Designing an antibody against a PadR family regulator

The site on this PadR family transcriptional regulator from Nonomuraea poses a mixed chemical problem. Acidic side chains lie beside an arginine, a tyrosine and a helix surface left open by a glycine, so a binder must cover nonpolar patches while accommodating charges of both signs. Every structure and binding effect described here is inferred by computation, not observed.

Target sequence: MARGNQALSRFTDVALLVLISLAEGQKHGYRMIGDIEEFSGTSLEPGTLYGALMRLEEDGLIEAVQSVERHSPYRITETGRDALREQLGMLRRIEQAGVSRVV

Starting antibody Fv: VH: QVQLVESGGGVVQPGRSLRLSCAASGFTLSDYNMHWVRQTTGKGLEWVAIIFKLGKNKYYADSVKGRLTISRDNSKNTLYLQMNSLRVEDTALYYCARQIRGPGSFILALDIWGQGTMVTVSS VL: DIQMTQSPSTLSASVGDRVTITCRASQSIDDYLAWYQQKPGKAPNLLIYKASTLQSGVPSRFSGSGSGTEFTLTISSLQPDDFATYYCQQGWSLPTFGQGTRVEIK

Numbering runs sequentially along each chain. Initially, the heavy-chain loops CDR-H2 and CDR-H3 cover the target helix running from Tyr30 to Glu38, while the light chain reaches Tyr30, Arg31 and nearby loops. Each round tests a change against the incumbent, the best design so far.

1. When aspartate is introduced in place of light-chain Tyr32, in CDR-L1, the predicted complex is weaker. The tyrosine packs against target Arg31 and hydrogen-bonds to it. Aspartate might seem a natural partner for arginine, but the variant yields no reliable pose. A short carboxylate probably cannot replace the ring's reach and surface.

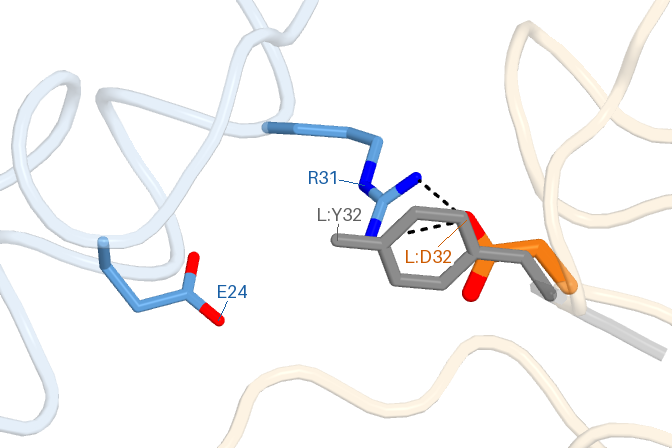
Aspartate (orange) in place of light-chain Tyr32 (gray), with target Glu24 and Arg31 (blue). In every panel, a dashed line is a polar contact in that particular model; the text counts only contacts that most of the models share.

2. Predicted binding deteriorates with tyrosine in place of heavy-chain Phe106, in CDR-H3. The phenylalanine lies against target Arg31, Gly34 and Asp35, where the glycine leaves room for a ring to approach the helix. The variant cannot be placed with confidence, but the added hydroxyl may be hard to accommodate there.

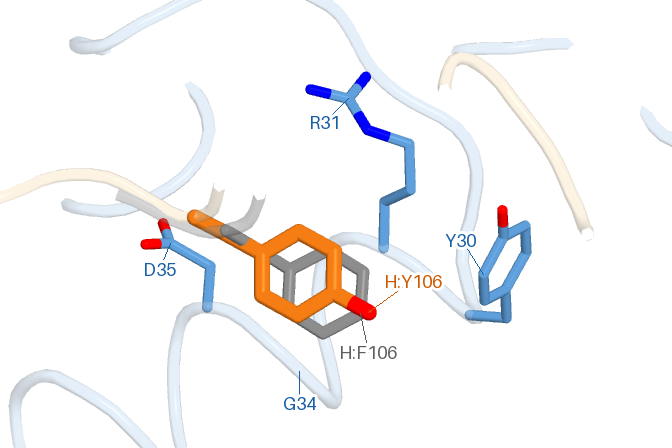
Tyrosine in place of heavy-chain Phe106, with target Tyr30, Arg31, Gly34 and Asp35.

3. Leucine in place of heavy-chain Phe106 is predicted to be strongly destabilizing for binding. Again no dependable pose emerges. Leucine keeps the nonpolar character but lacks a flat face, so together with the tyrosine result this suggests that the patch around target Gly34 suits an unsubstituted ring.

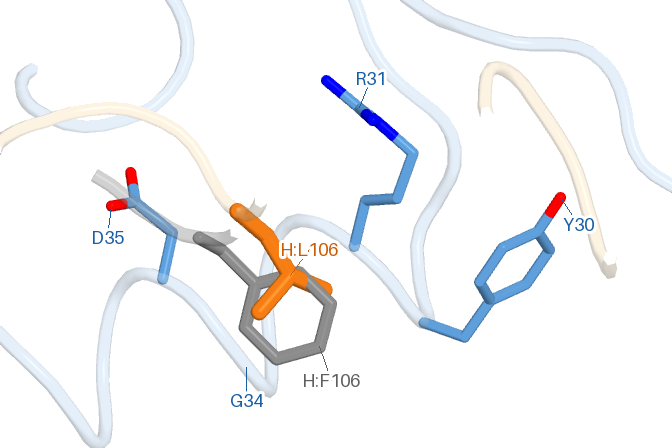
Leucine in place of heavy-chain Phe106, with target Tyr30, Arg31, Gly34 and Asp35.

4. Once tryptophan stands in place of heavy-chain Phe52, in CDR-H2, the antibody is expected to be a much weaker binder. The phenylalanine rests on target Ile33, Gly34 and Glu37. The variant's position is uncertain, though the larger indole plausibly overfills a space that fits phenylalanine closely.

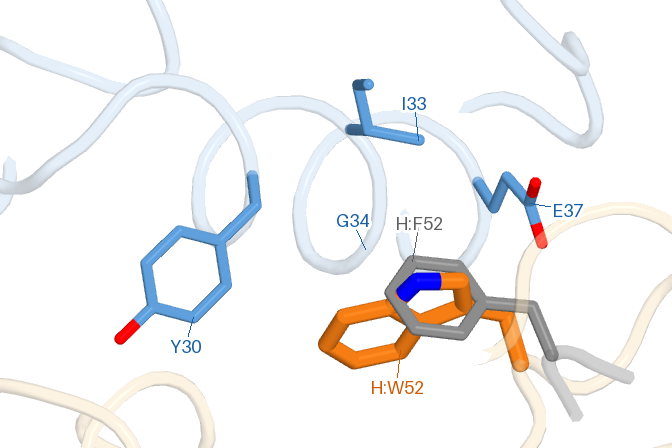
Tryptophan in place of heavy-chain Phe52, with target Tyr30, Ile33, Gly34 and Glu37.

5. With tyrosine in place of light-chain Trp92, in CDR-L3, modelled engagement likely remains steady. Tryptophan packs against target Gln26 and Pro73 and hydrogen-bonds to Glu69 and, through the backbone, His28. Tyrosine instead hydrogen-bonds to Gln26 and packs against His28. Gains and losses elsewhere appear to balance too, and the starting design remains the incumbent.

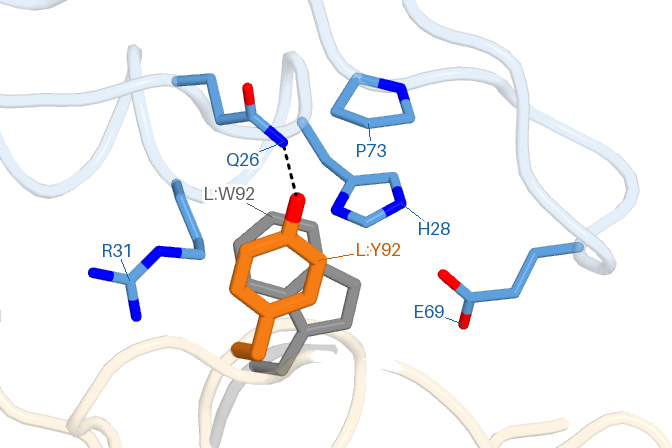
Tyrosine in place of light-chain Trp92, with target Gln26, His28, Arg31, Glu69 and Pro73.

6. When phenylalanine is introduced in place of heavy-chain Tyr59, in CDR-H2, the predicted complex is tighter. Both rings pack against target Tyr30, and the light chain loses contacts with target Glu69, so the contacts do not explain the gain. Perhaps removing an unpaired hydroxyl makes the ring cheaper to bury. The change is carried forward.

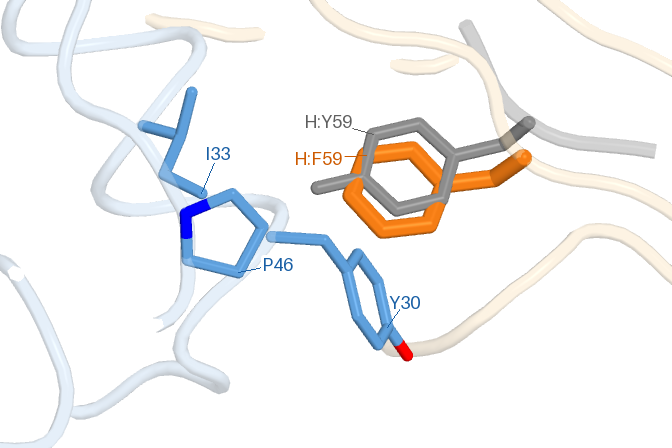
Phenylalanine in place of heavy-chain Tyr59, with target Tyr30, Ile33 and Pro46.

7. Computed binding improves with serine in place of light-chain Gly91, in CDR-L3. Either residue only grazes target Arg31, leaving no direct explanation. Serine allows fewer backbone conformations than glycine and may steady the loop. It joins heavy-chain Phe59 in the incumbent.

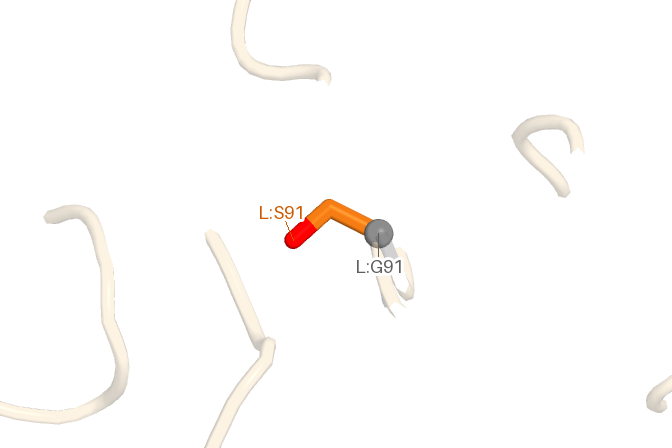
Serine in place of light-chain Gly91, with no target residue near enough to be drawn.

8. Tyrosine in place of light-chain Ser93, in CDR-L3, is predicted to be neutral for binding. Serine already touches target Tyr30; tyrosine does too, adding a backbone hydrogen bond there and packing against His28. Heavy-chain Phe106 also reaches Tyr30, but light-chain Gln27 loses its hydrogen bond to target Glu69. The extra contact brings no clear benefit, and serine stays.

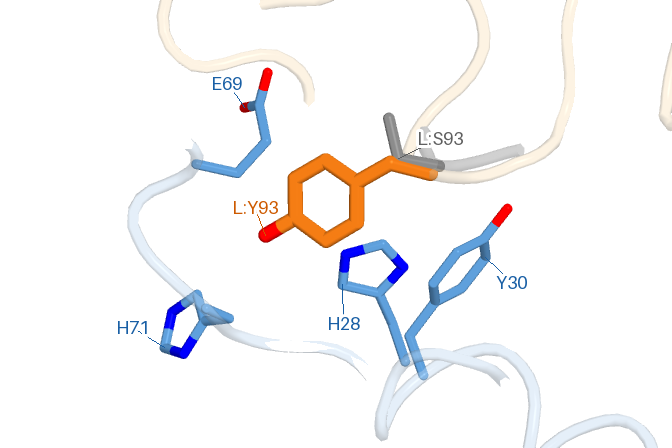
Tyrosine in place of light-chain Ser93, with target His28, Tyr30, Glu69 and His71.

9. Once histidine stands in place of heavy-chain Leu54, in CDR-H2, the antibody is expected to be a much weaker binder. Leucine packs against target Glu37, Gly41 and Ser43, with a backbone hydrogen bond to Glu37. Histidine keeps only the Glu37 packing, and heavy-chain Asn57 loses touch with target Ile33. The polar ring apparently fits poorly where the helix gives way to a loop.

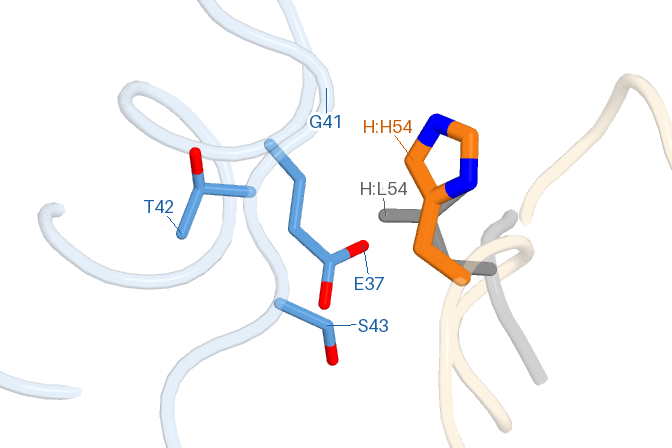
Histidine in place of heavy-chain Leu54, with target Glu37, Gly41, Thr42 and Ser43.

10. With aspartate in place of heavy-chain Asn57, in CDR-H2, modelled engagement likely fades. Asparagine hydrogen-bonds to target Glu37, Ser43 and the backbone of Leu44. Aspartate still packs against Ile33 but loses these bonds and brings a negative charge near Glu37. The salt bridge from heavy-chain Arg101 to target Glu38 also disappears. Repulsion and the missing amide donor probably outweigh new packing elsewhere.

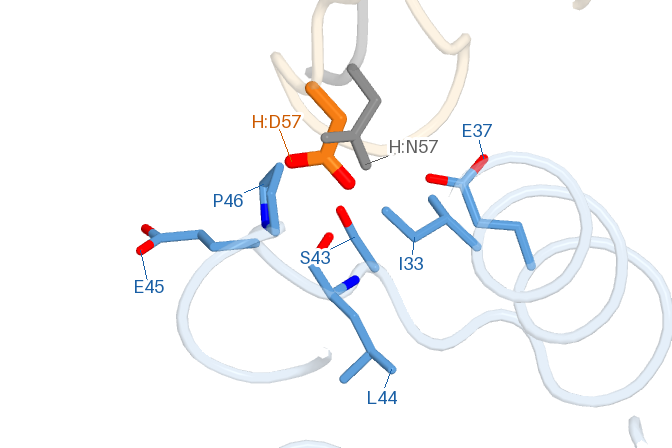
Aspartate in place of heavy-chain Asn57, with target Ile33, Glu37, Ser43, Leu44, Glu45 and Pro46.

11. When tyrosine is introduced in place of light-chain Leu94, in CDR-L3, the predicted complex is about as tight. Both residues pack against target Tyr30, but leucine's backbone hydrogen bond to it is lost. New heavy-chain packing on target Tyr30, Ser43 and Pro46 may compensate. The incumbent keeps leucine.

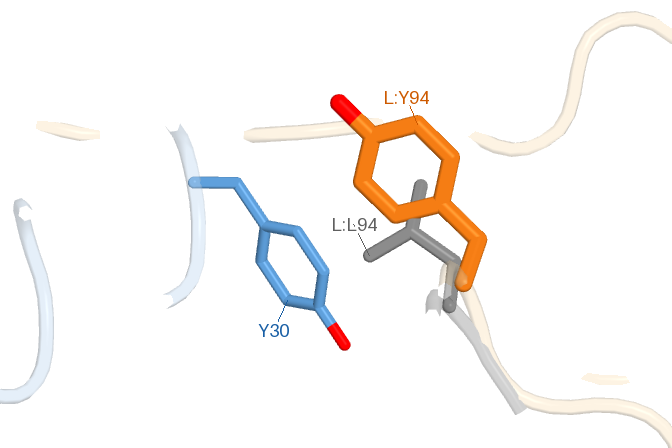
Tyrosine in place of light-chain Leu94, with target Tyr30.

12. Predicted binding deteriorates sharply with lysine in place of heavy-chain Phe52. The ring that covers target Ile33, Gly34 and Glu37 is gone, and no credible pose results, despite the possible attraction to Glu37. Since tryptophan also fares badly, this position seems to need both the size and the nonpolar face of phenylalanine.

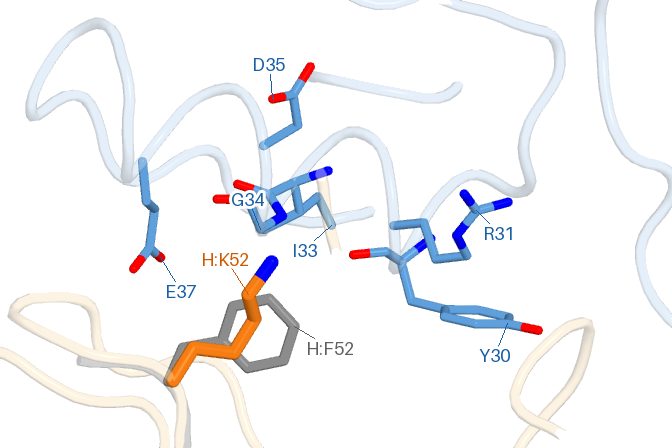
Lysine in place of heavy-chain Phe52, laid onto the earlier design's pose, with target Tyr30, Arg31, Ile33, Gly34, Asp35 and Glu37.

13. Arginine in place of light-chain Ser91 is predicted to be strongly destabilizing for binding. Serine sits at the fringe of target Arg31, whereas the variant has no trustworthy pose. Crowding and charge repulsion are both plausible, and both fit a position that tolerates glycine and prefers serine.

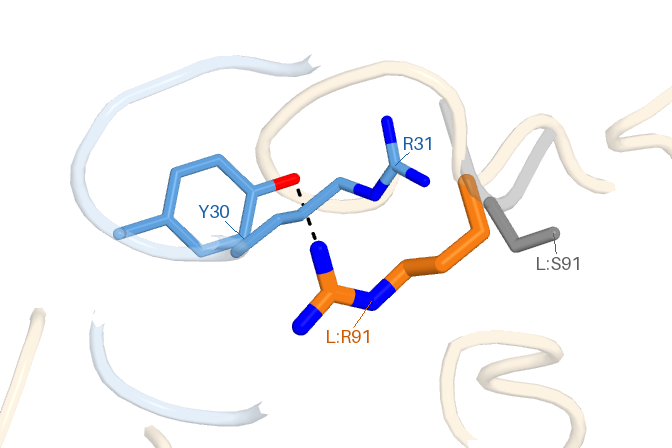
Arginine in place of light-chain Ser91, with target Tyr30 and Arg31.

14. Once arginine stands in place of heavy-chain Ser105, in CDR-H3, the antibody is expected to be a tighter binder. Serine touches and hydrogen-bonds to target Glu24; arginine forms a salt bridge with it. Heavy-chain Phe106 and Leu108 gain packing on target Tyr30, and Phe106 gains a backbone hydrogen bond to Arg31, although CDR-H2 gives up some contacts. The charge pair plausibly anchors CDR-H3, and this variant becomes the incumbent.

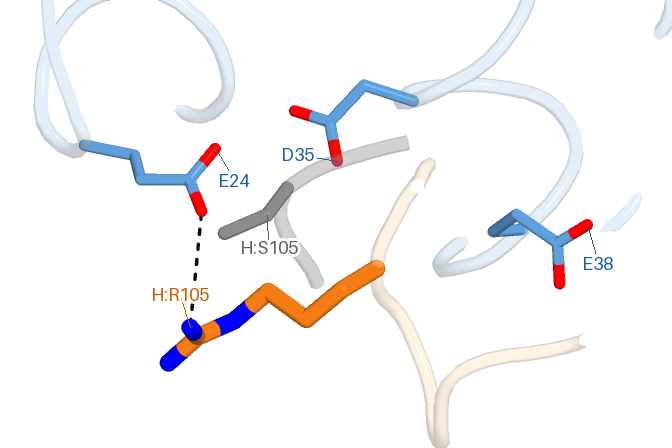
Arginine in place of heavy-chain Ser105, the old binder laid onto the new pose, with target Glu24, Asp35 and Glu38.

15. With isoleucine in place of heavy-chain Phe59, modelled engagement likely fades. Both side chains pack against target Tyr30, but light-chain Ser91 loses a hydrogen bond that it makes to target Arg31 in the incumbent. Since phenylalanine outperforms both tyrosine and isoleucine, a flat, wholly nonpolar partner seems to suit Tyr30 from this position. Phenylalanine stays.

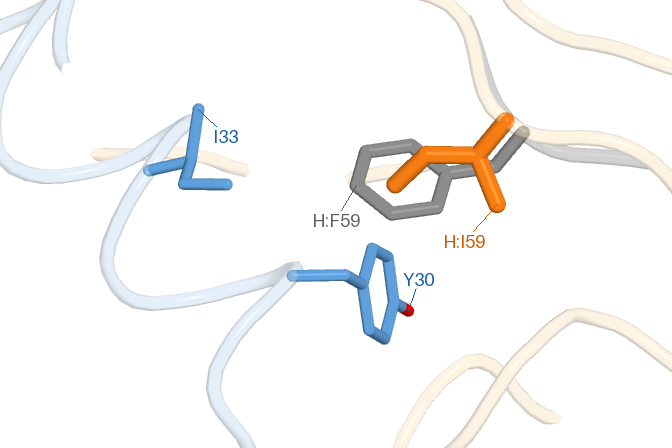
Isoleucine in place of heavy-chain Phe59, with target Tyr30 and Ile33.

The best design is that of round 14, carrying heavy-chain Phe59 and Arg105 and light-chain Ser91. It is predicted to bind far better than the starting antibody, with moderate confidence in the modelled interface.

Final antibody Fv: VH: QVQLVESGGGVVQPGRSLRLSCAASGFTLSDYNMHWVRQTTGKGLEWVAIIFKLGKNKFYADSVKGRLTISRDNSKNTLYLQMNSLRVEDTALYYCARQIRGPGRFILALDIWGQGTMVTVSS VL: DIQMTQSPSTLSASVGDRVTITCRASQSIDDYLAWYQQKPGKAPNLLIYKASTLQSGVPSRFSGSGSGTEFTLTISSLQPDDFATYYCQQSWSLPTFGQGTRVEIK

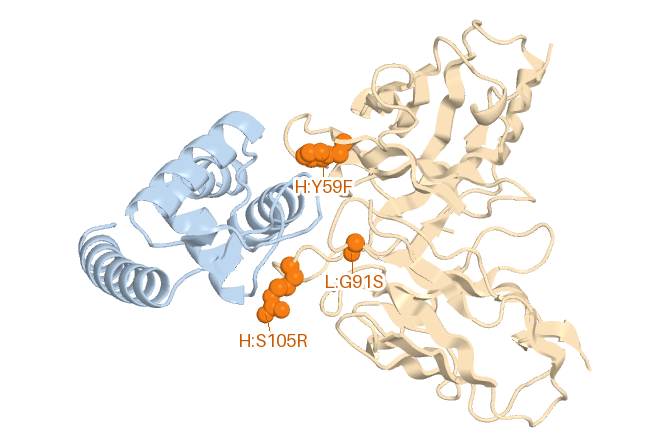
The whole final complex, with the target pale blue, the binder pale orange and the side chains that differ from the start as orange spheres.

The predictions favor a binder that covers the target helix with plain aromatic rings: phenylalanine at heavy-chain positions 52 and 106 around target Gly34, and at 59 against target Tyr30. Beside target Glu37, they favor leucine at heavy-chain 54 and a neutral amide at 57. Positive charge suits the acidic margins, where heavy-chain Arg105 meets target Glu24 and heavy-chain Lys53 meets target Glu38. Near target Arg31, they prefer tyrosine at light-chain 32 and a small serine at 91, while light-chain positions 92 to 94 each accept tyrosine without clear gain.

They disfavor enlarging, hydroxylating or removing the phenylalanine rings, histidine at heavy-chain 54, and like charges near target Glu37 or Arg31. They also warn against trading a well-packed ring for a charged side chain merely because an opposite charge lies nearby.